Client: How can a minibinder cover a patch of exposed aromatic rings while also accommodating the arginines beside them? That is the problem at this site on a DUF192 domain-containing protein.

The target: MPSLQIQNLTQPLAQPLNAKYCDTFLCQFRGLMFRRDLATDEGLLLVQKRENRTESAIHMLFMLIDLTVVWIDASYHIVDVKLAQRWHLAYAPQSPAKYVLELPVDRFSEFKIGDQLQFNETNLD

The starting binder: QSPYDEAKEKFEEYMDLIEAYAADPSVDKNGIASQIDEYARSKNPYLRLMGKLLKFALRQFMPGVFDFDTSTDADAAAN

Modelled complex:
Amino acid sequence: MPSLQIQNLTQPLAQPLNAKYCDTFLCQFRGLMFRRDLATDEGLLLVQKRENRTESAIHMLFMLIDLTVVWIDASYHIVDVKLAQRWHLAYAPQSPAKYVLELPVDRFSEFKIGDQLQFNETNLD
Amino acid sequence: QSPYDEAKEKFEEYMDLIEAYAADPSVDKNGIASQIDEYARSKNPYLRLMGKLLKFALRQFMPGVFDFDTSTDADAAAN
Repeated sequence: MPSLQIQNLTQPLAQPLNAKYCDTFLCQFRGLMFRRDLATDEGLLLVQKRENRTESAIHMLFMLIDLTVVWIDASYHIVDVKLAQRWHLAYAPQSPAKYVLELPVDRFSEFKIGDQLQFNETNLD
Repeated sequence: QSPYDEAKEKFEEYMDLIEAYAADPSVDKNGIASQIDEYARSKNPYLRLMGKLLKFALRQFMPGVFDFDTSTDADAAAN
């Protein structure tokens, strides 16, 4: 599964962020279920077919950890940011999104609605 | 082994099998479907929920591929 380096062009990130590219149903269904931890520089980027509010919703069933969840539109602007609690049935963004970025909770303060992100392709696994 | 850890183990096993089938259709999909049906009837509540979620998910995104036993499905209000 390919990885992307994520940069925040509006405000510098405190440390690097590498997200696995997750555009298949099985990858998105598995998500981070049963994960015991998530490295500070690690993330999961859910990539939708189109910008949509309902289609970009996530579930937290079978989660052992809480997450920072960042919803991003097709123009790479953040449209919503939430702390998602484990075992909560669903979270959806306030506005349509094409990308959903799942991160450790300690990265929450680095992402604000309106920030512009950049995704850089890497060869990291 | 806790009921949650059992569900985790079986989830990872069957996600790997589903991915193997997607890459190679000669993989025994009927065995996968039969076992998921058994999980959806499990006395372990985590395994039961996991089995029901897998059945729902596979019906939505791989329709007609897996032949599940519908006799154990909850009414539409449960999903």

Consultant: The binder approaches with helices 1 and 3. All structures and binding effects here are computed estimates that only experiments could confirm. Each step is compared with the working design, the best so far.

Client: Take F11W with E12P. In helix 1, F11 lies against target F29, R30, M33 and F34, while E12 forms a salt bridge with R30.

Consultant: Computed binding goes down sharply, and no reliable complex emerges. Proline may break the helix, or tryptophan may be too large.

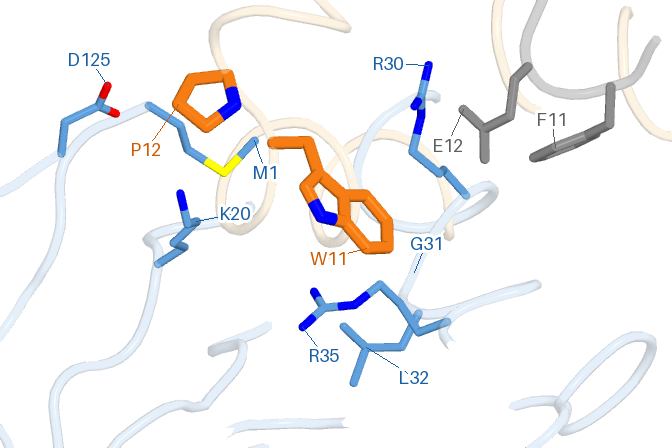
F11W and E12P overlaid on the earlier pose near target R30, G31, L32 and R35, with old side chains gray, new ones orange and the target's blue. Each close-up shows one of several predicted models, with close polar atoms joined by dashes; a bond that most other predictions lack is treated as absent in the text.

Client: And L53P? This helix 3 leucine touches target F29, L61 and F62.

Consultant: Predicted affinity is far lower, with no dependable placement. Proline probably disrupts both the helix and its nonpolar packing.

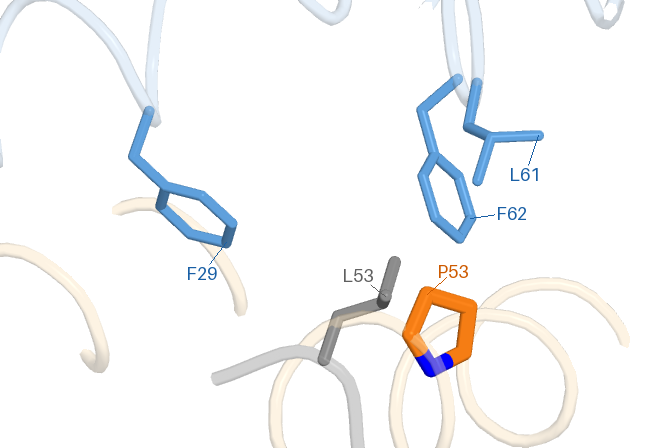
L53P with target F29, L61 and F62.

Client: What about F11Y, facing target F29, R30, M33 and F34, with L49F, facing target F62?

Consultant: The pair is predicted to be very damaging, leaving the binding mode uncertain. A buried hydroxyl or a crowded ring could be responsible.

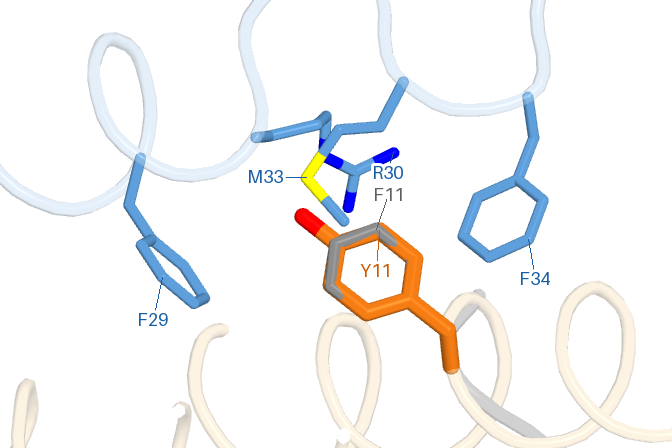
F11Y overlaid on the earlier pose, with target F29, R30, M33 and F34.

Client: L49W with M50Y? Both original residues rest on target F62.

Consultant: Computed binding goes far down. No convincing complex forms, perhaps because two large rings cannot fit around that phenylalanine.

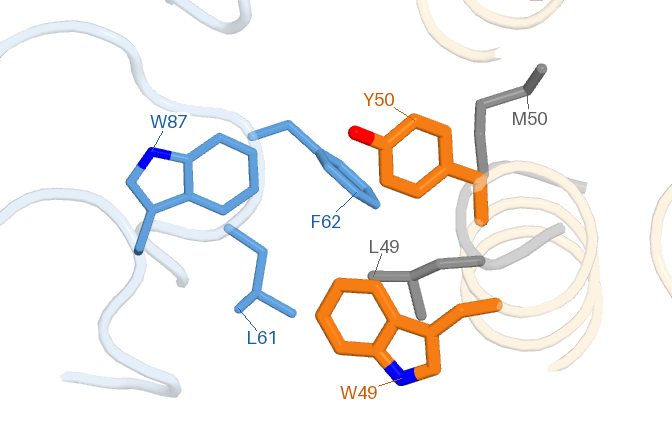
M50Y and L49W with target L61, F62 and W87.

Client: Consider Y4V with M50L. Y4 touches target F34, L64 and W87 and hydrogen-bonds to the backbone of F62, the residue M50 contacts.

Consultant: Predicted affinity is higher, so both enter the working design. V4 only grazes target F34 and L64, while L50 retains F62. Binder D5 gains a salt bridge to target R36 and binder A7 meets F34, though L53 loses target L61. The helices may settle more comfortably, but neither replacement can be credited alone.

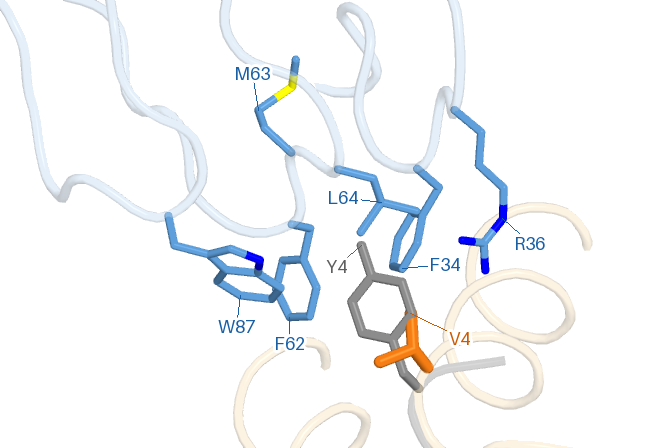
Y4V with target F34, R36, F62, L64 and W87.

Client: M15R with F61D? M15 contacts target L26, F29 and R30, and binder F61 covers target F25.

Consultant: This step is predicted to be severely damaging, with no trustworthy arrangement. The new arginine may repel target R30, and aspartate is a poor partner for an aromatic face.

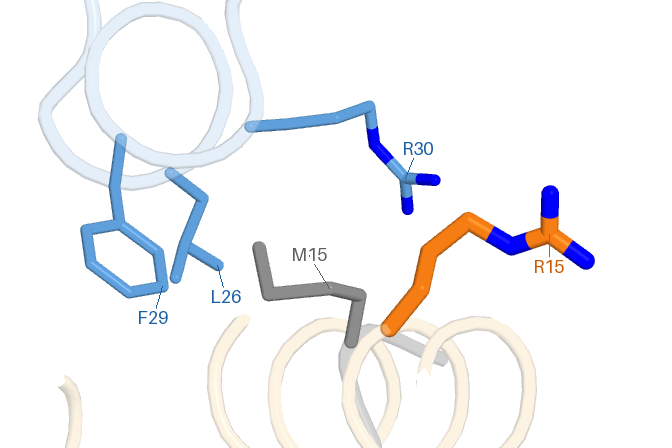
M15R overlaid on the earlier pose, with target L26, F29 and R30.

Client: What of V4L with F61G? V4 brushes target F34 and L64, and F61 still covers target F25.

Consultant: Computed binding goes up, and both are kept. L4 adds a light touch on target W87. G61 hardly reaches target F25, but binder M62 now lies against it, possibly standing in for the lost ring.

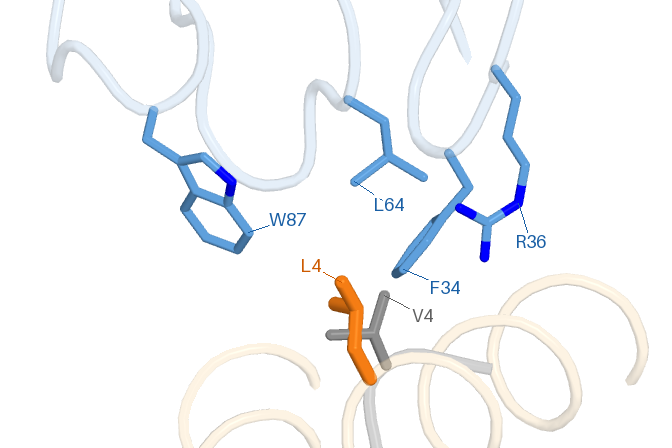
V4L with target F34, R36, L64 and W87.

Client: M15D with Y46T? M15 meets target L26, F29 and R30; Y46 meets target F62 and W87.

Consultant: Predicted affinity is much lower, and the binder has no clear placement. Losing nonpolar surface from both helices is a plausible cause.

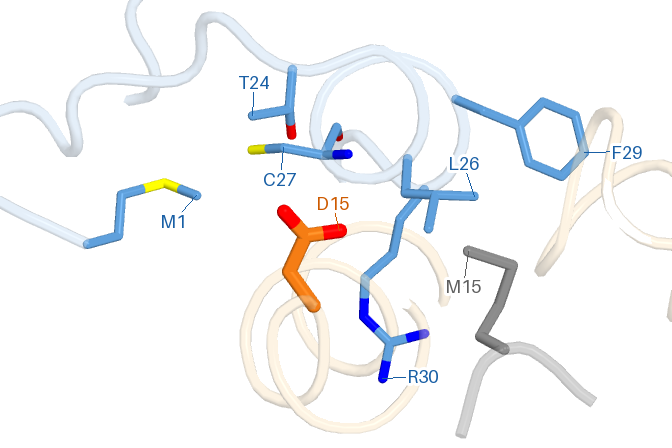
M15D overlaid on the earlier pose, with target L26, F29 and R30.

Client: And L49N alone, where leucine leans on target F62?

Consultant: Computed binding goes down. Asparagine only skims that ring, and among other shifts binder Y46 loses it too. A polar amide seems to cover it less well.

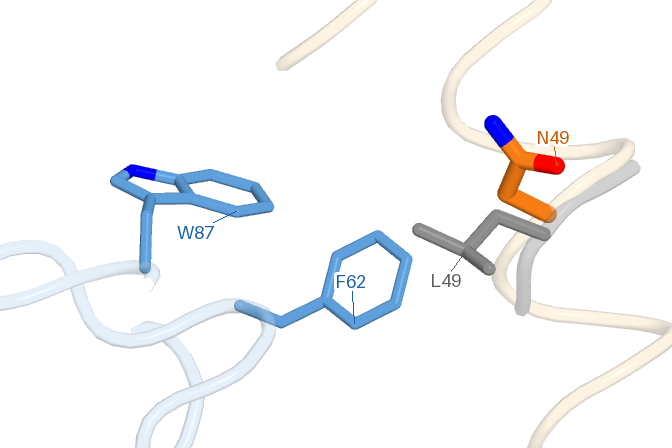
L49N with target F62 and W87.

Client: How about A7L with L54K? A7 touches target F34, and L54 target F29.

Consultant: Together they are predicted to be highly damaging, without a credible complex. Leucine may overfill a tight space, or lysine may bury a charge.

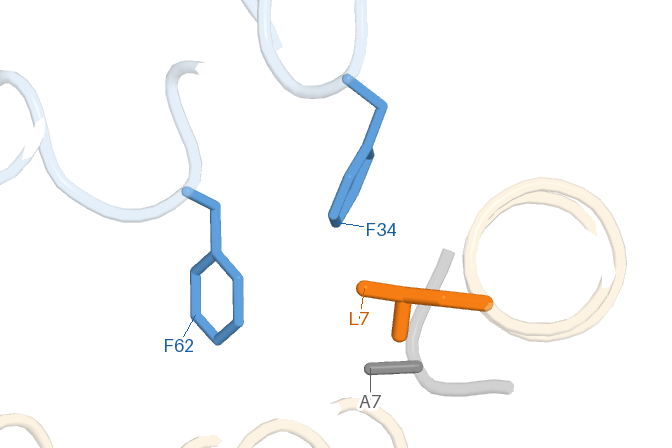
A7L with target F34 and F62.

Client: K8R? The lysine lies along target F34.

Consultant: It is predicted to be tolerated, with essentially no change, so K8 stays. Arginine keeps that contact but brings its positive charge near target R36, apparently offering nothing extra.

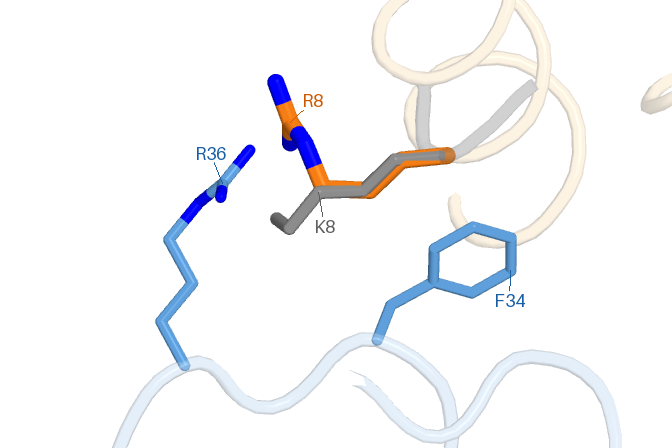
K8R with target F34 and R36.

Client: L4M with L53N? L4 lightly touches target F34, L64 and W87, while L53 sits against target F29 and F62.

Consultant: Predicted affinity is far lower. M4 makes firmer contact with target F34 and W87, but N53 merely grazes target F29 and L61, and binder Y46 loses F62. Weaker central packing probably outweighs any gain.

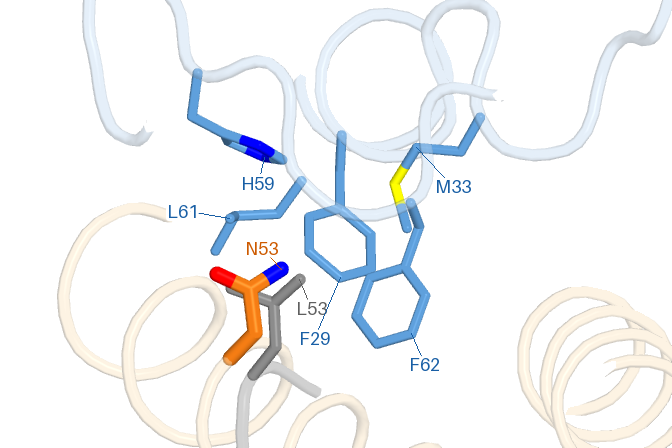
L53N with target F29, M33, H59, L61 and F62.

Client: Suppose that same leucine changes through L4F, together with F11H, where phenylalanine meets target F29, R30, M33 and F34?

Consultant: Computed binding goes down. F4 settles onto target F34, L64 and W87, while H11 loses target R30. The smaller, more polar histidine may suit this patch less well, though the effects are not separated.

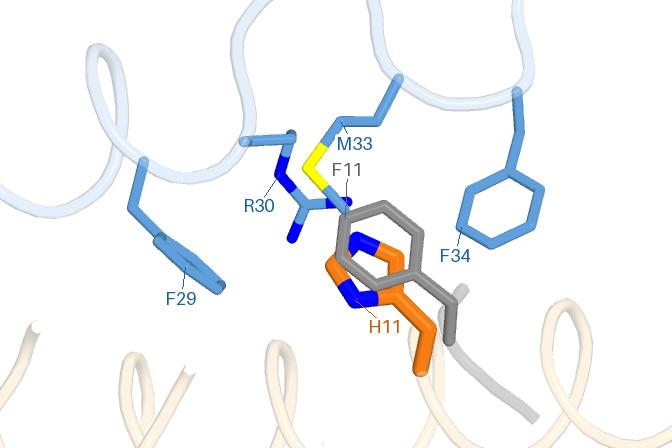
F11H with target F29, R30, M33 and F34.

Client: What does L58G do? That leucine contacts target F25.

Consultant: Predicted affinity is lower. Glycine makes no lasting contact and the binder shifts, suggesting that leucine helps hold this end in place.

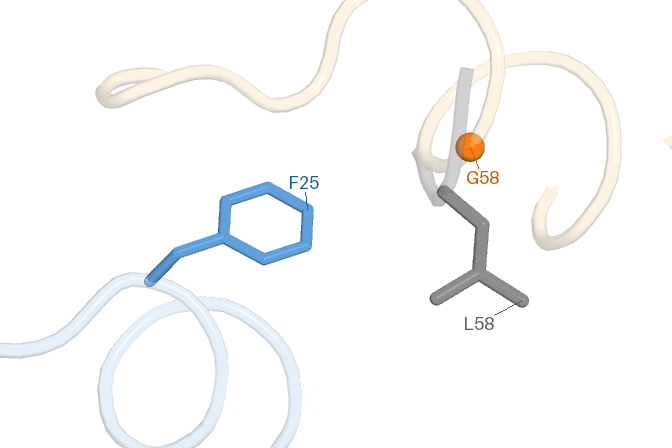
L58G with target F25.

Client: L49M with L50K, both replacing leucines on target F62?

Consultant: Computed binding goes down steeply, and the docking becomes uncertain. A charge against that ring is the likelier culprit, but methionine may contribute.

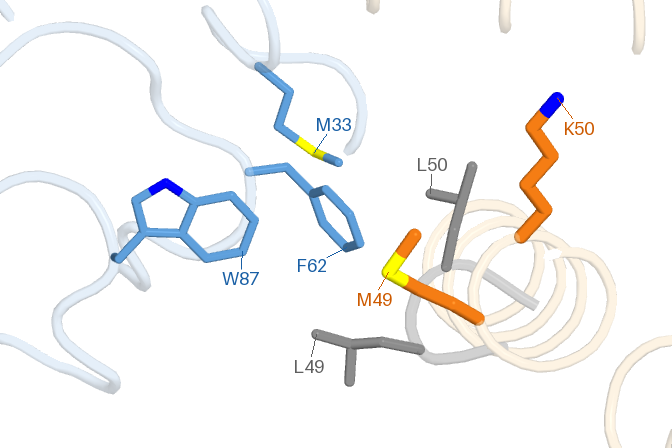
L50K and L49M overlaid on the earlier pose, with target M33, F62 and W87.

Client: And Y14I? This helix 1 tyrosine has no consistent target contact.

Consultant: It is predicted to be strongly advantageous and joins the working design. Isoleucine makes no consistent contact either, while binder F11 loses target F29 and M15 loses target L26. The contacts do not explain the gain; better packing within the binder is one possibility.

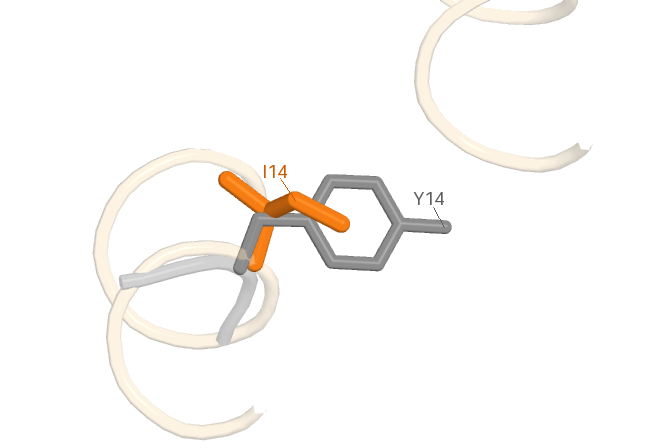
Y14I, with no target residue near enough to draw.

Client: M15D with L53F? M15 now touches target F29 and R30, and L53 target F29 and F62.

Consultant: Predicted affinity is much lower. F53 adds target M33 and H59. D15 forms a salt bridge with target R30 but leaves F29, and binder E12 and D16 lose their bridges to R30. The new acid may displace existing partners, or the ring may crowd the interface.

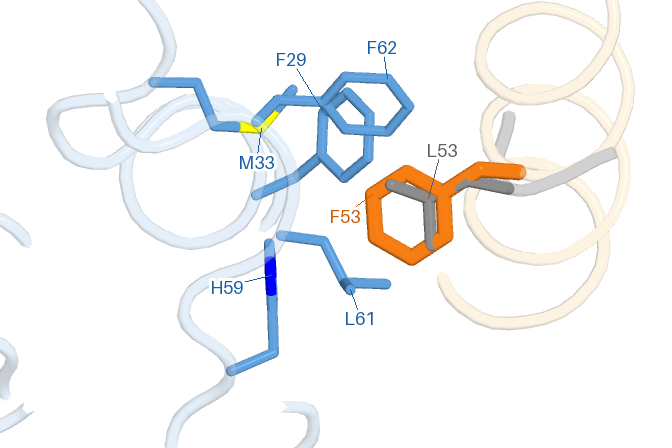
L53F with target F29, M33, H59, L61 and F62.

Client: L53Q with G61L? L53 rests on target F29 and F62, and G61 scarcely reaches target F25.

Consultant: Computed binding goes far down. Q53 only brushes target F29 and L61. The new leucine contacts target F25, but binder L58 and M62 lose it. Both a polar center and competition for that ring could hurt.

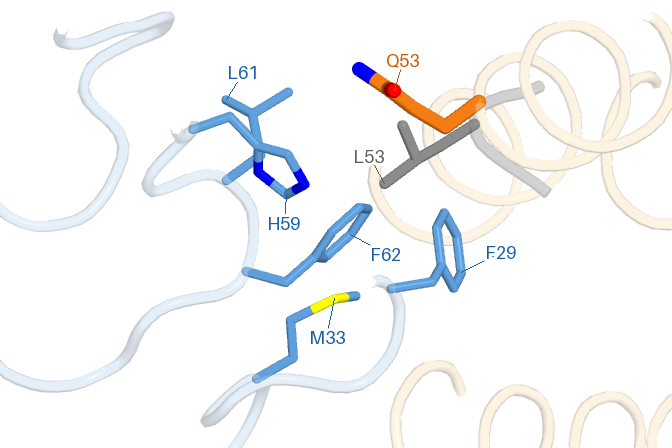
L53Q with target F29, M33, H59, L61 and F62.

Client: What about D5L with E19R? These acids pair with target R36 and R30, respectively.

Consultant: The step is predicted to be very damaging, with no reliable bound structure. Removing both acids and placing a positive charge near target R30 probably spoils the charge match.

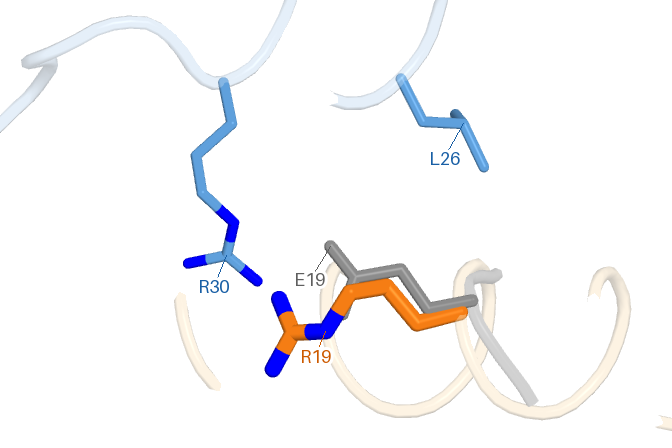
E19R overlaid on the earlier pose, with target L26 and R30.

Client: Which variant ranks highest overall?

Consultant: The one carrying Y4L, Y14I, M50L and F61G, whose predicted affinity is far higher than the starting binder's.

Its sequence: QSPLDEAKEKFEEIMDLIEAYAADPSVDKNGIASQIDEYARSKNPYLRLLGKLLKFALRQGMPGVFDFDTSTDADAAAN

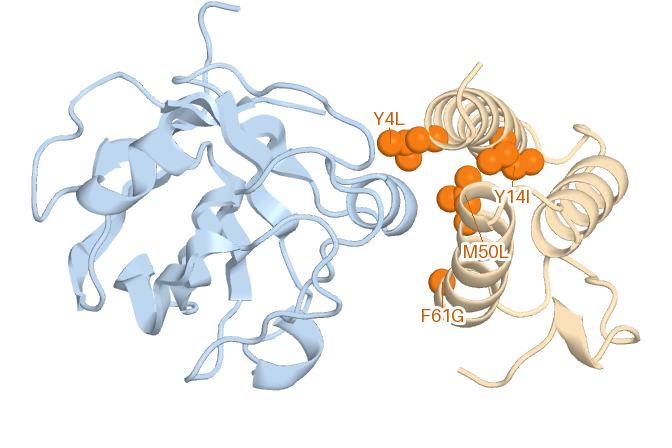
The final complex, with the target pale blue, the binder pale orange and side chains that differ from the start as orange spheres.

Client: So what does this target want from a binder?

Consultant: The predictions favor a nonpolar face bordered by acids. On helix 3, binder Y46, L49, L50 and L53 surround target F62, while L53, L54 and A57 cover target F29. Binder A57, L58 and the loop residue M62 cover target F25, so position 61 can be small.

On helix 1, binder A7, K8 and F11 meet target F34, M15 meets target F29 and R30, and I18 meets target L26. The acids E12, D16 and E19 pair with target R30, and D5 with target R36. Isoleucine is favored over tyrosine at binder position 14, even without direct contact.

The predictions disfavor proline in these helices, polar side chains on the aromatic patch, stripping binder L58, extra bulk in the center and positive charges near target R30. Much of that evidence comes from paired replacements, so blame for any single one is often tentative.